# Antibody substitutions against a Bacteroidota TPR protein

The target is a tetratricopeptide TPR_1 repeat-containing protein from Bacteroidota.

Target sequence: MNRLEKLHEFLNAEPNDPFLKYALATEYLRINNHQEALKFYLDLVKNHEDYVGTYYHLGKLYEALGEKEKALATYEKGIDVARKIKDQHALSELLGVYNNLQDELYD

Starting Fv, with the heavy chain (HC) and light chain (LC) each numbered sequentially: VH: EVQLVQSGAEVKKPGASVKVSCKASGYTSILALIHWVRQAPGQGLEWIGGIRRNNGKAVYRRKFQGRVTMTADTSTSTVYMELSSLRSEDTAVYYCARRAGDTPMGVWGQGTLVTVSS VL: DVQVTQSPSSLSASVGDRVTITCRSSQSLETVDGNNELSWYLHKPGKAPQLLIYEASTRASGVPDRFSGSGSGTDFTLTISSLQPEDFATYYCMQYRGRPDTFGQGTKVEIK

All structures and binding effects described here are computed, and none has been measured.

## Candidate 1: HC N54S

The starting design is the first incumbent, the best design so far. Its HC N54, in CDR-H2, grazes target N99. What does a shorter serine do here?

Prediction: Affinity is expected to stay about the same, and the incumbent remains. Serine grazes target Q102 instead. The pose shifts, so HC R52 gains a salt bridge to target E76 while LC R99 loses target Y106, changes that may offset each other.

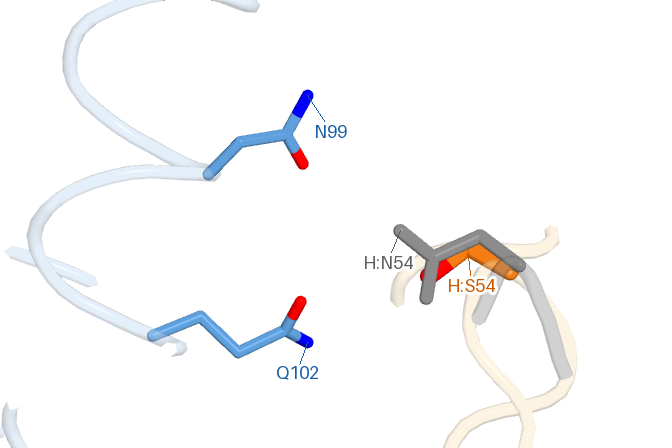
HC N54S beside target N99 and Q102, with the old side chain gray, the new one orange and target residues blue. In every panel, a dashed line is a polar contact in that particular model; a bond that most other predictions lack is treated as absent in the text.

## Candidate 2: LC T31H

LC T31, in CDR-L1, rests against target E67 and K70. How does histidine fare in its place?

Prediction: The predicted effect is negative. The model cannot place this candidate reliably, so its contacts are unknown. The ring may be too bulky for the space threonine occupies.

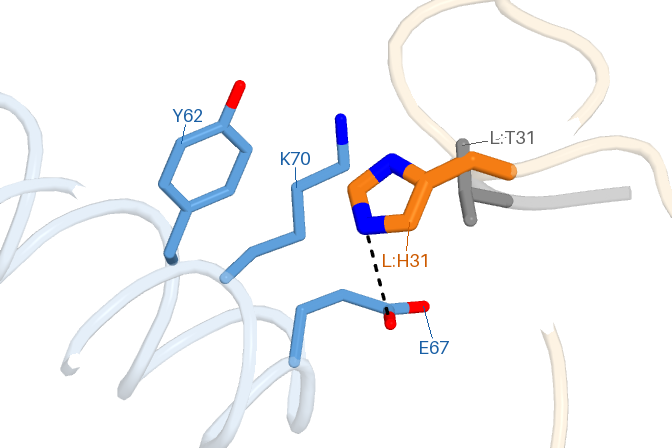
LC T31H with target Y62, E67 and K70.

## Candidate 3: HC R98G

HC R98, in CDR-H3, forms a salt bridge with target E76. What follows when glycine removes the side chain?

Prediction: The predicted effect is neutral, and arginine stays. Glycine makes no lasting contact, but in a shifted pose HC R52 pairs with target E76 and HC S29 hydrogen-bonds to target D80. These gains may compensate for the missing bridge and for contacts lost at target L95 and Y106.

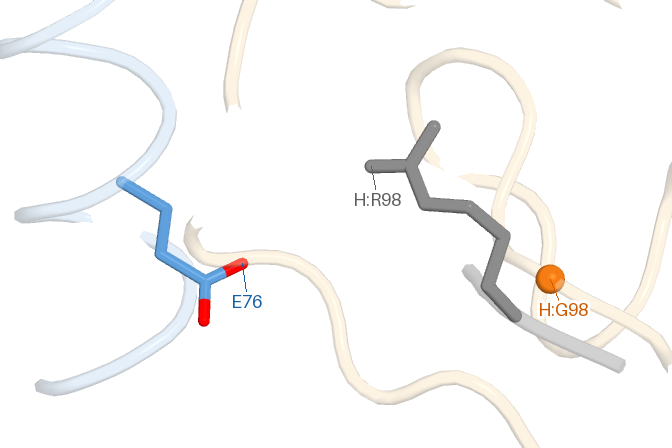
HC R98G with target E76.

## Candidate 4: HC A32G

HC A32, in CDR-H1, only brushes target Y98. Does removing its methyl group matter?

Prediction: The substitution is expected to enhance affinity, and HC A32G joins the incumbent. The glycine backbone hydrogen-bonds to target E76 and Y98. As the pose adjusts, HC R52 gains salt bridges to target E69 and E76, and HC L31 trades contact with target L95 for E76. Glycine's small size and flexibility probably let the main chain approach the target's polar groups.

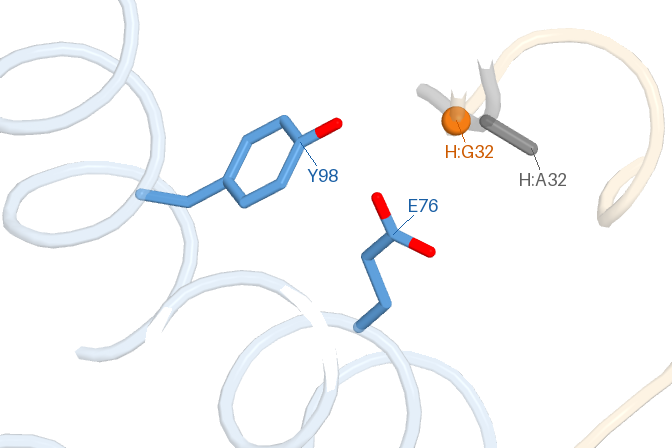
HC A32G with target E76 and Y98.

## Candidate 5: HC A58H

HC A58, in CDR-H2, has no consistent contact with the target. What happens with the larger, polar histidine?

Prediction: The predicted effect is strongly positive, and HC A58H is carried forward. Histidine lies against target D107 and hydrogen-bonds to its backbone, and the two main chains also bond to each other. HC K57 now meets target D103 and D107, and HC L33 meets target Y106, although HC N54 loses a bond to target Q102. The likely benefit is a firmer hold on the target's terminal loop.

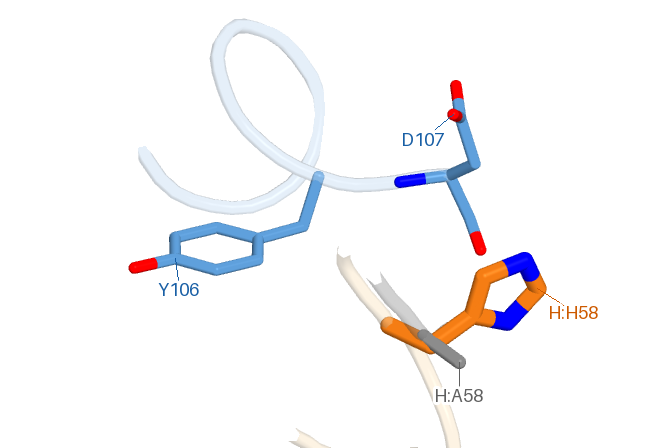
HC A58H with target Y106 and D107.

## Candidate 6: HC H58T + HC T103I

HC H58 holds target D107, while HC T103, in CDR-H3, has no regular target partner. What comes of threonine at the first site and isoleucine at the second?

Prediction: The pair is expected to reduce affinity greatly. HC T58 merely skims target Y106, and HC I103 finds no stable contact. The bonds to target D107 disappear, as does the packing of HC K57 against it. Release of the terminal loop is the likelier cause, though neither substitution is tested alone.

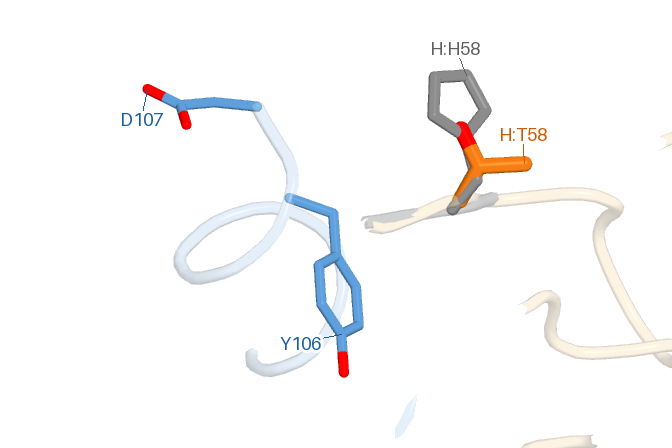
HC H58T with target Y106 and D107.

## Candidate 7: HC N55T + HC A100Y

HC N55, in CDR-H2, lightly touches target Q102, and HC A100, in CDR-H3, makes no lasting contact. How do threonine and tyrosine, respectively, compare?

Prediction: The predicted effect is positive, so both join HC A32G + HC A58H in the incumbent. HC T55 packs against target Q102 and hydrogen-bonds to it. HC Y100 lies across target E76 and D80 and bonds to the latter. HC N54 also gains bonds to target N99 and Q102, and the HC G101 backbone bonds to target E76, which loses a salt bridge with HC R99. Both new side chains combine a packing surface with a hydroxyl, which plausibly suits these polar helices, but their contributions cannot be separated.

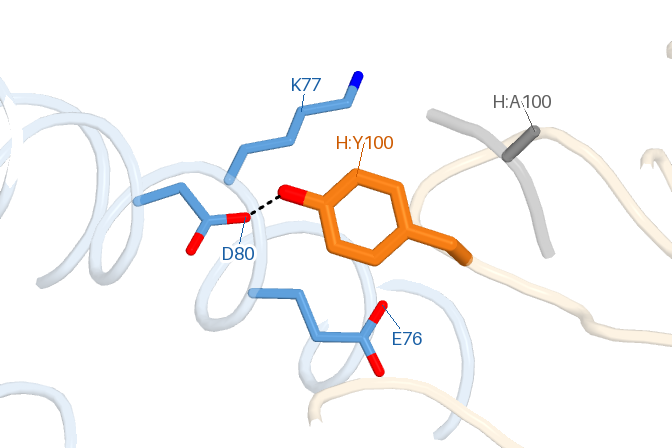
HC A100Y with target E76, K77 and D80, the old binder laid onto the new pose.

## Candidate 8: HC R52K + HC D102E

HC R52, in CDR-H2, forms salt bridges with target E69 and E76, hydrogen-bonds to Y98 and Y106, and packs against Q102 and Y106. HC D102, in CDR-H3, grazes target A73. What do two charge-preserving substitutions do?

Prediction: Together they are expected to reduce affinity. HC E102 gains a salt bridge to target K70. HC K52 keeps the bridge to target E76 but loses E69 and the bonds to both tyrosines. Lysine's single amine probably cannot serve as many partners as arginine's broad guanidinium group, although HC D102E may share responsibility.

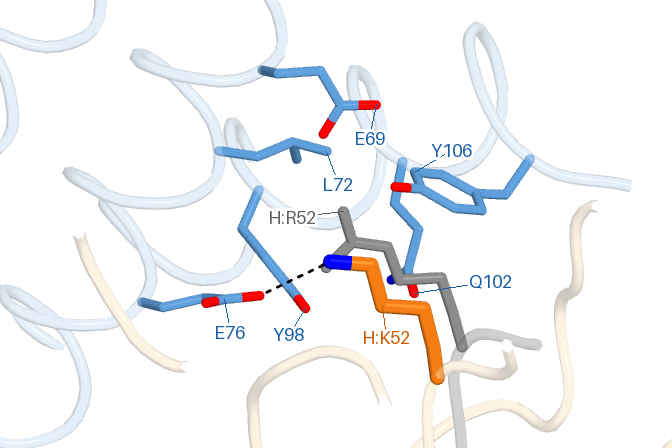
HC R52K with target E69, L72, E76, Y98, Q102 and Y106.

## Candidate 9: LC V32T

LC V32, in CDR-L1, sits against target L65 and E67, with a backbone hydrogen bond to E67. What changes with threonine, similar in shape but polar?

Prediction: Here the predicted effect is negative. Threonine adds a hydrogen bond to target E67 but gives up L65, and elsewhere HC G32 and HC T55 lose bonds to target Y98 and Q102, respectively. Nonpolar contact with the leucine may be worth more than the extra bond.

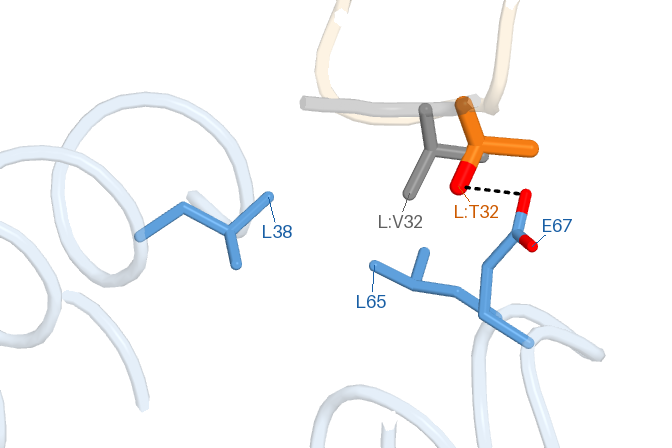
LC V32T with target L38, L65 and E67.

## Candidate 10: HC K57V

HC K57, in CDR-H2, forms a salt bridge with target D103 and lies along Y106 and D107. How does a short, uncharged valine perform?

Prediction: Valine is expected to reduce affinity. It retains only target Y106, and neighboring HC H58 loses its hydrogen bonds to target D107. Lysine's reach and positive charge appear to help secure this acidic end of the target.

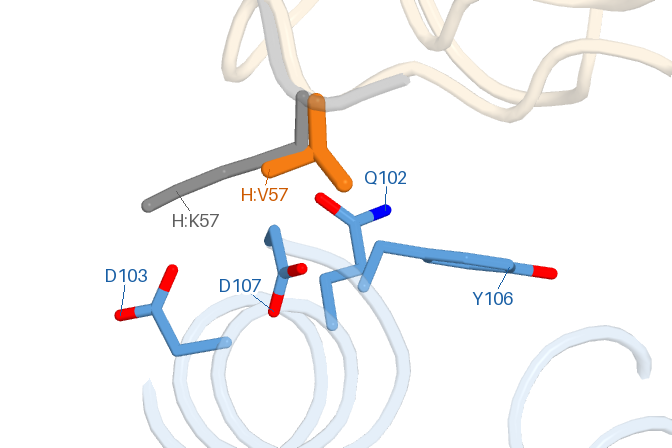
HC K57V with target Q102, D103, Y106 and D107.

## Candidate 11: HC Y100R

HC Y100 contacts two acidic residues, target E76 and D80. What does positively charged arginine make of this site?

Prediction: The predicted effect is strongly negative. Arginine settles on no target residue, and HC N54 and HC H58 lose hydrogen bonds, though HC R99 regains its bridge to target E76. Since alanine also lacks stable contact here, the site seems to reward tyrosine's ring and hydroxyl more than complementary charge.

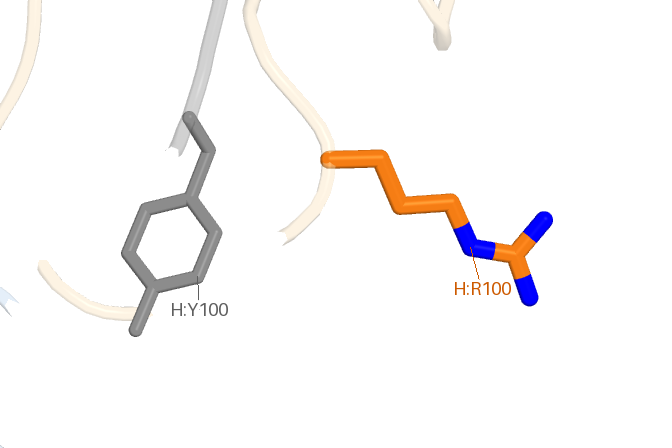
HC Y100R, with the old binder laid onto the new pose.

## Candidate 12: HC G56S

HC G56, in CDR-H2, makes only glancing contact with target D107. Does adding a small side chain make a difference?

Prediction: Little change in affinity is expected, so the incumbent keeps glycine. Serine's contact is just as marginal, and HC K57 adds packing against target D103. There seems to be room for serine but little for it to do.

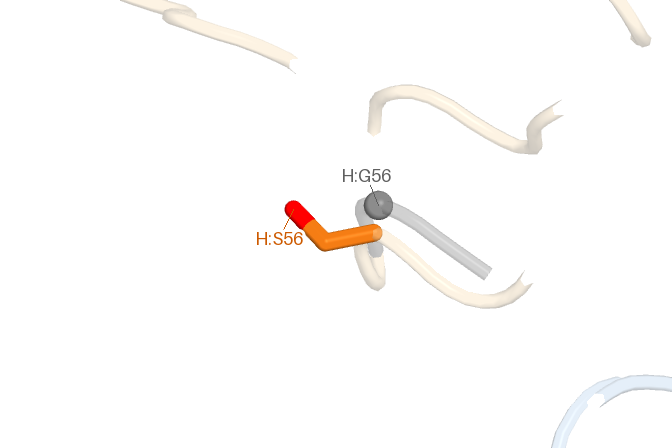
A close view of HC G56S.

## Candidate 13: LC T31Y

LC T31 still rests against target E67 and K70. What is the effect of tyrosine, which carries its hydroxyl on an aromatic ring?

Prediction: Tyrosine is expected to reduce affinity sharply. No dependable pose emerges, so contacts cannot explain the result. Taken with LC T31H, it suggests that this position has little room for rings.

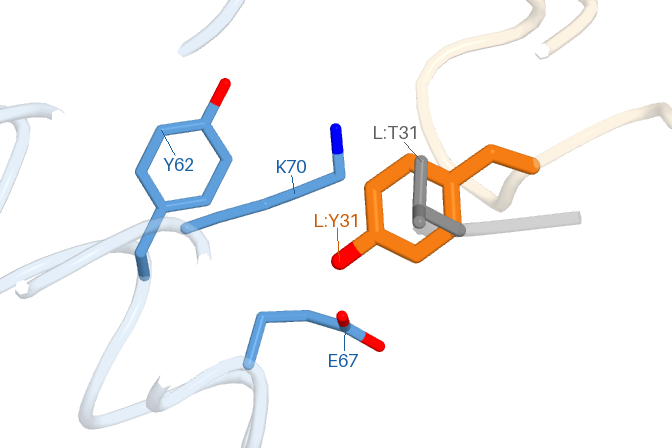
LC T31Y with target Y62, E67 and K70.

## Candidate 14: HC R52E + HC V59P

HC R52 engages target E69, E76, Y98, Q102 and Y106, and HC V59, also in CDR-H2, leans on target Y106. What happens when they become glutamate and proline?

Prediction: A large negative effect is predicted, and the complex cannot be modelled with confidence. Glutamate would probably repel target E69 and E76, while proline could distort the backbone. Either substitution, or both, may be responsible.

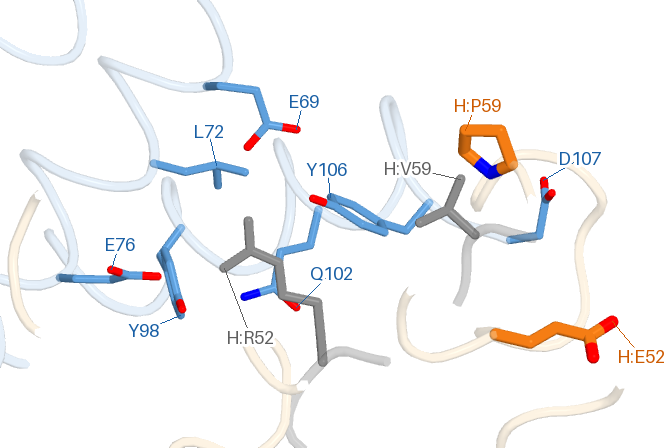
HC R52E + HC V59P laid onto the earlier design's pose, with target E69, L72, E76, Y98, Q102, Y106 and D107.

## Candidate 15: LC T31V + LC V32W

LC T31 touches target E67 and K70, and LC V32 touches target L65 and E67. How does a more hydrophobic pair, valine and tryptophan, fare?

Prediction: This combination is expected to reduce affinity. Both positions keep their contacts, and target K70 even gains salt bridges with HC D102 and LC E55. The contacts therefore do not explain the decline, and it cannot be assigned to one substitution.

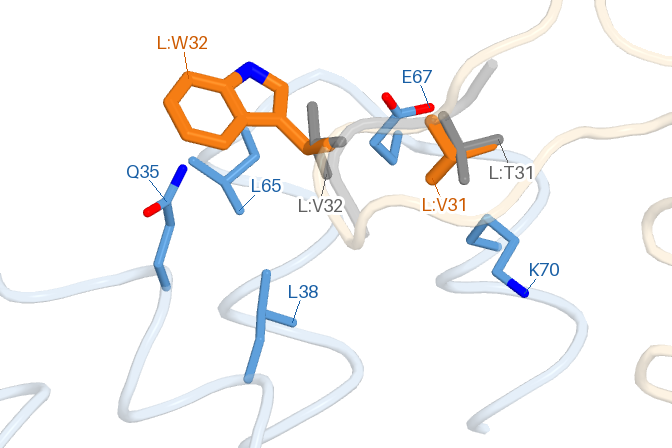
LC T31V + LC V32W with target Q35, L38, L65, E67 and K70.

## Candidate 16: HC V59M

HC V59 packs against target Y106. What does the longer, more flexible methionine offer?

Prediction: The predicted effect is neutral, and valine is retained. Methionine meets the same tyrosine, while LC R99 exchanges a hydrogen bond to the target L105 backbone for one to Y106. Either nonpolar side chain appears adequate.

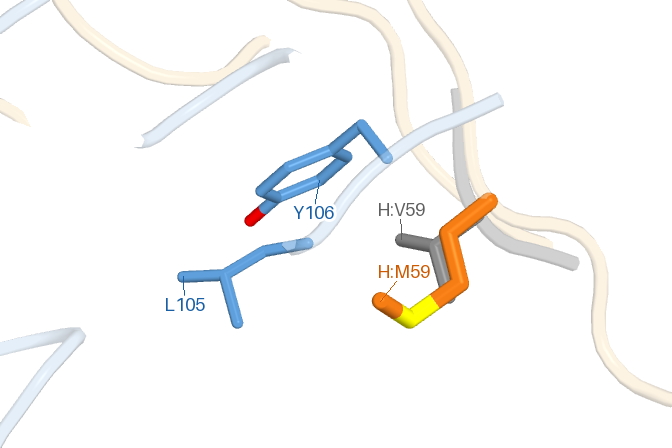
HC V59M with target L105 and Y106.

## Candidate 17: HC L31Y

HC L31, in CDR-H1, nestles among target E76, I79 and Y98. How does tyrosine compare?

Prediction: Its predicted effect is negative. Tyrosine keeps those contacts and adds a hydrogen bond to target R83. However, HC G32 loses its bond to target Y98, and HC N54 bonds to target Y98 in place of N99 and Q102. The larger ring may disturb the surrounding network by more than its new bond repays.

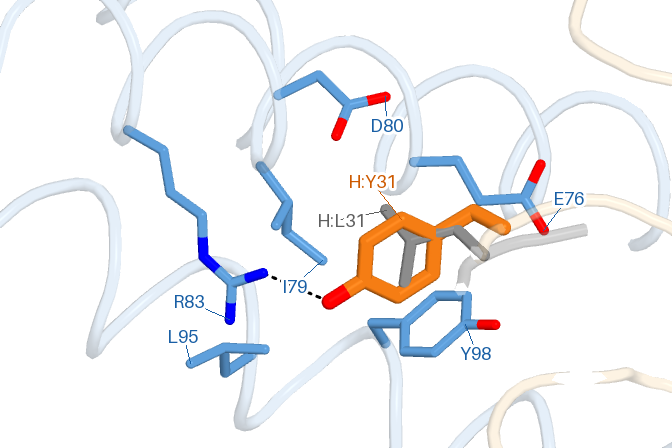
HC L31Y with target E76, I79, D80, R83, L95 and Y98.

## The resulting design

The best design overall is candidate 7, carrying HC A32G + HC N55T + HC A58H + HC A100Y. It is predicted to bind far better than the starting design.

Final sequence: VH: EVQLVQSGAEVKKPGASVKVSCKASGYTSILGLIHWVRQAPGQGLEWIGGIRRNTGKHVYRRKFQGRVTMTADTSTSTVYMELSSLRSEDTAVYYCARRYGDTPMGVWGQGTLVTVSS VL: DVQVTQSPSSLSASVGDRVTITCRSSQSLETVDGNNELSWYLHKPGKAPQLLIYEASTRASGVPDRFSGSGSGTDFTLTISSLQPEDFATYYCMQYRGRPDTFGQGTKVEIK

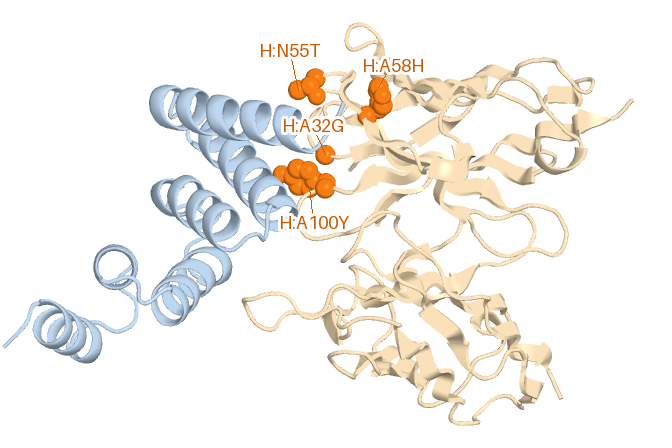
The whole final complex, with the target pale blue, the binder pale orange and side chains that differ from the start as orange spheres.

## What this target wants from a binder

Along the target's helices, the predictions favor arginine at HC 52, linking target E69 and E76 with Y98 and Y106. Around it they favor leucine at HC 31 against target I79, glycine at HC 32 for backbone bonding, and tyrosine at HC 100 across target E76 and D80. The small polar HC N54 and HC T55 supply bonds to target Q102.

At the target's terminal loop, the preferred residues are histidine at HC 58 for target D107, lysine at HC 57 reaching to target D103, and valine or methionine at HC 59 against target Y106. On the light chain, compact LC T31 and nonpolar LC V32 cover target L65, E67 and K70, while LC D33, R97 and R99 pair with the opposite charges of target K70, E67 and E69, respectively.

The predictions disfavor rings at LC 31, threonine at LC 32, tyrosine at HC 31, valine at HC 57 and arginine at HC 100, as well as the pairs that replace HC R52, HC H58, or both LC T31 and LC V32. Although the site is acidic, a positive charge or an extra hydrogen bond is not expected to help if it costs the packing and bonds around it.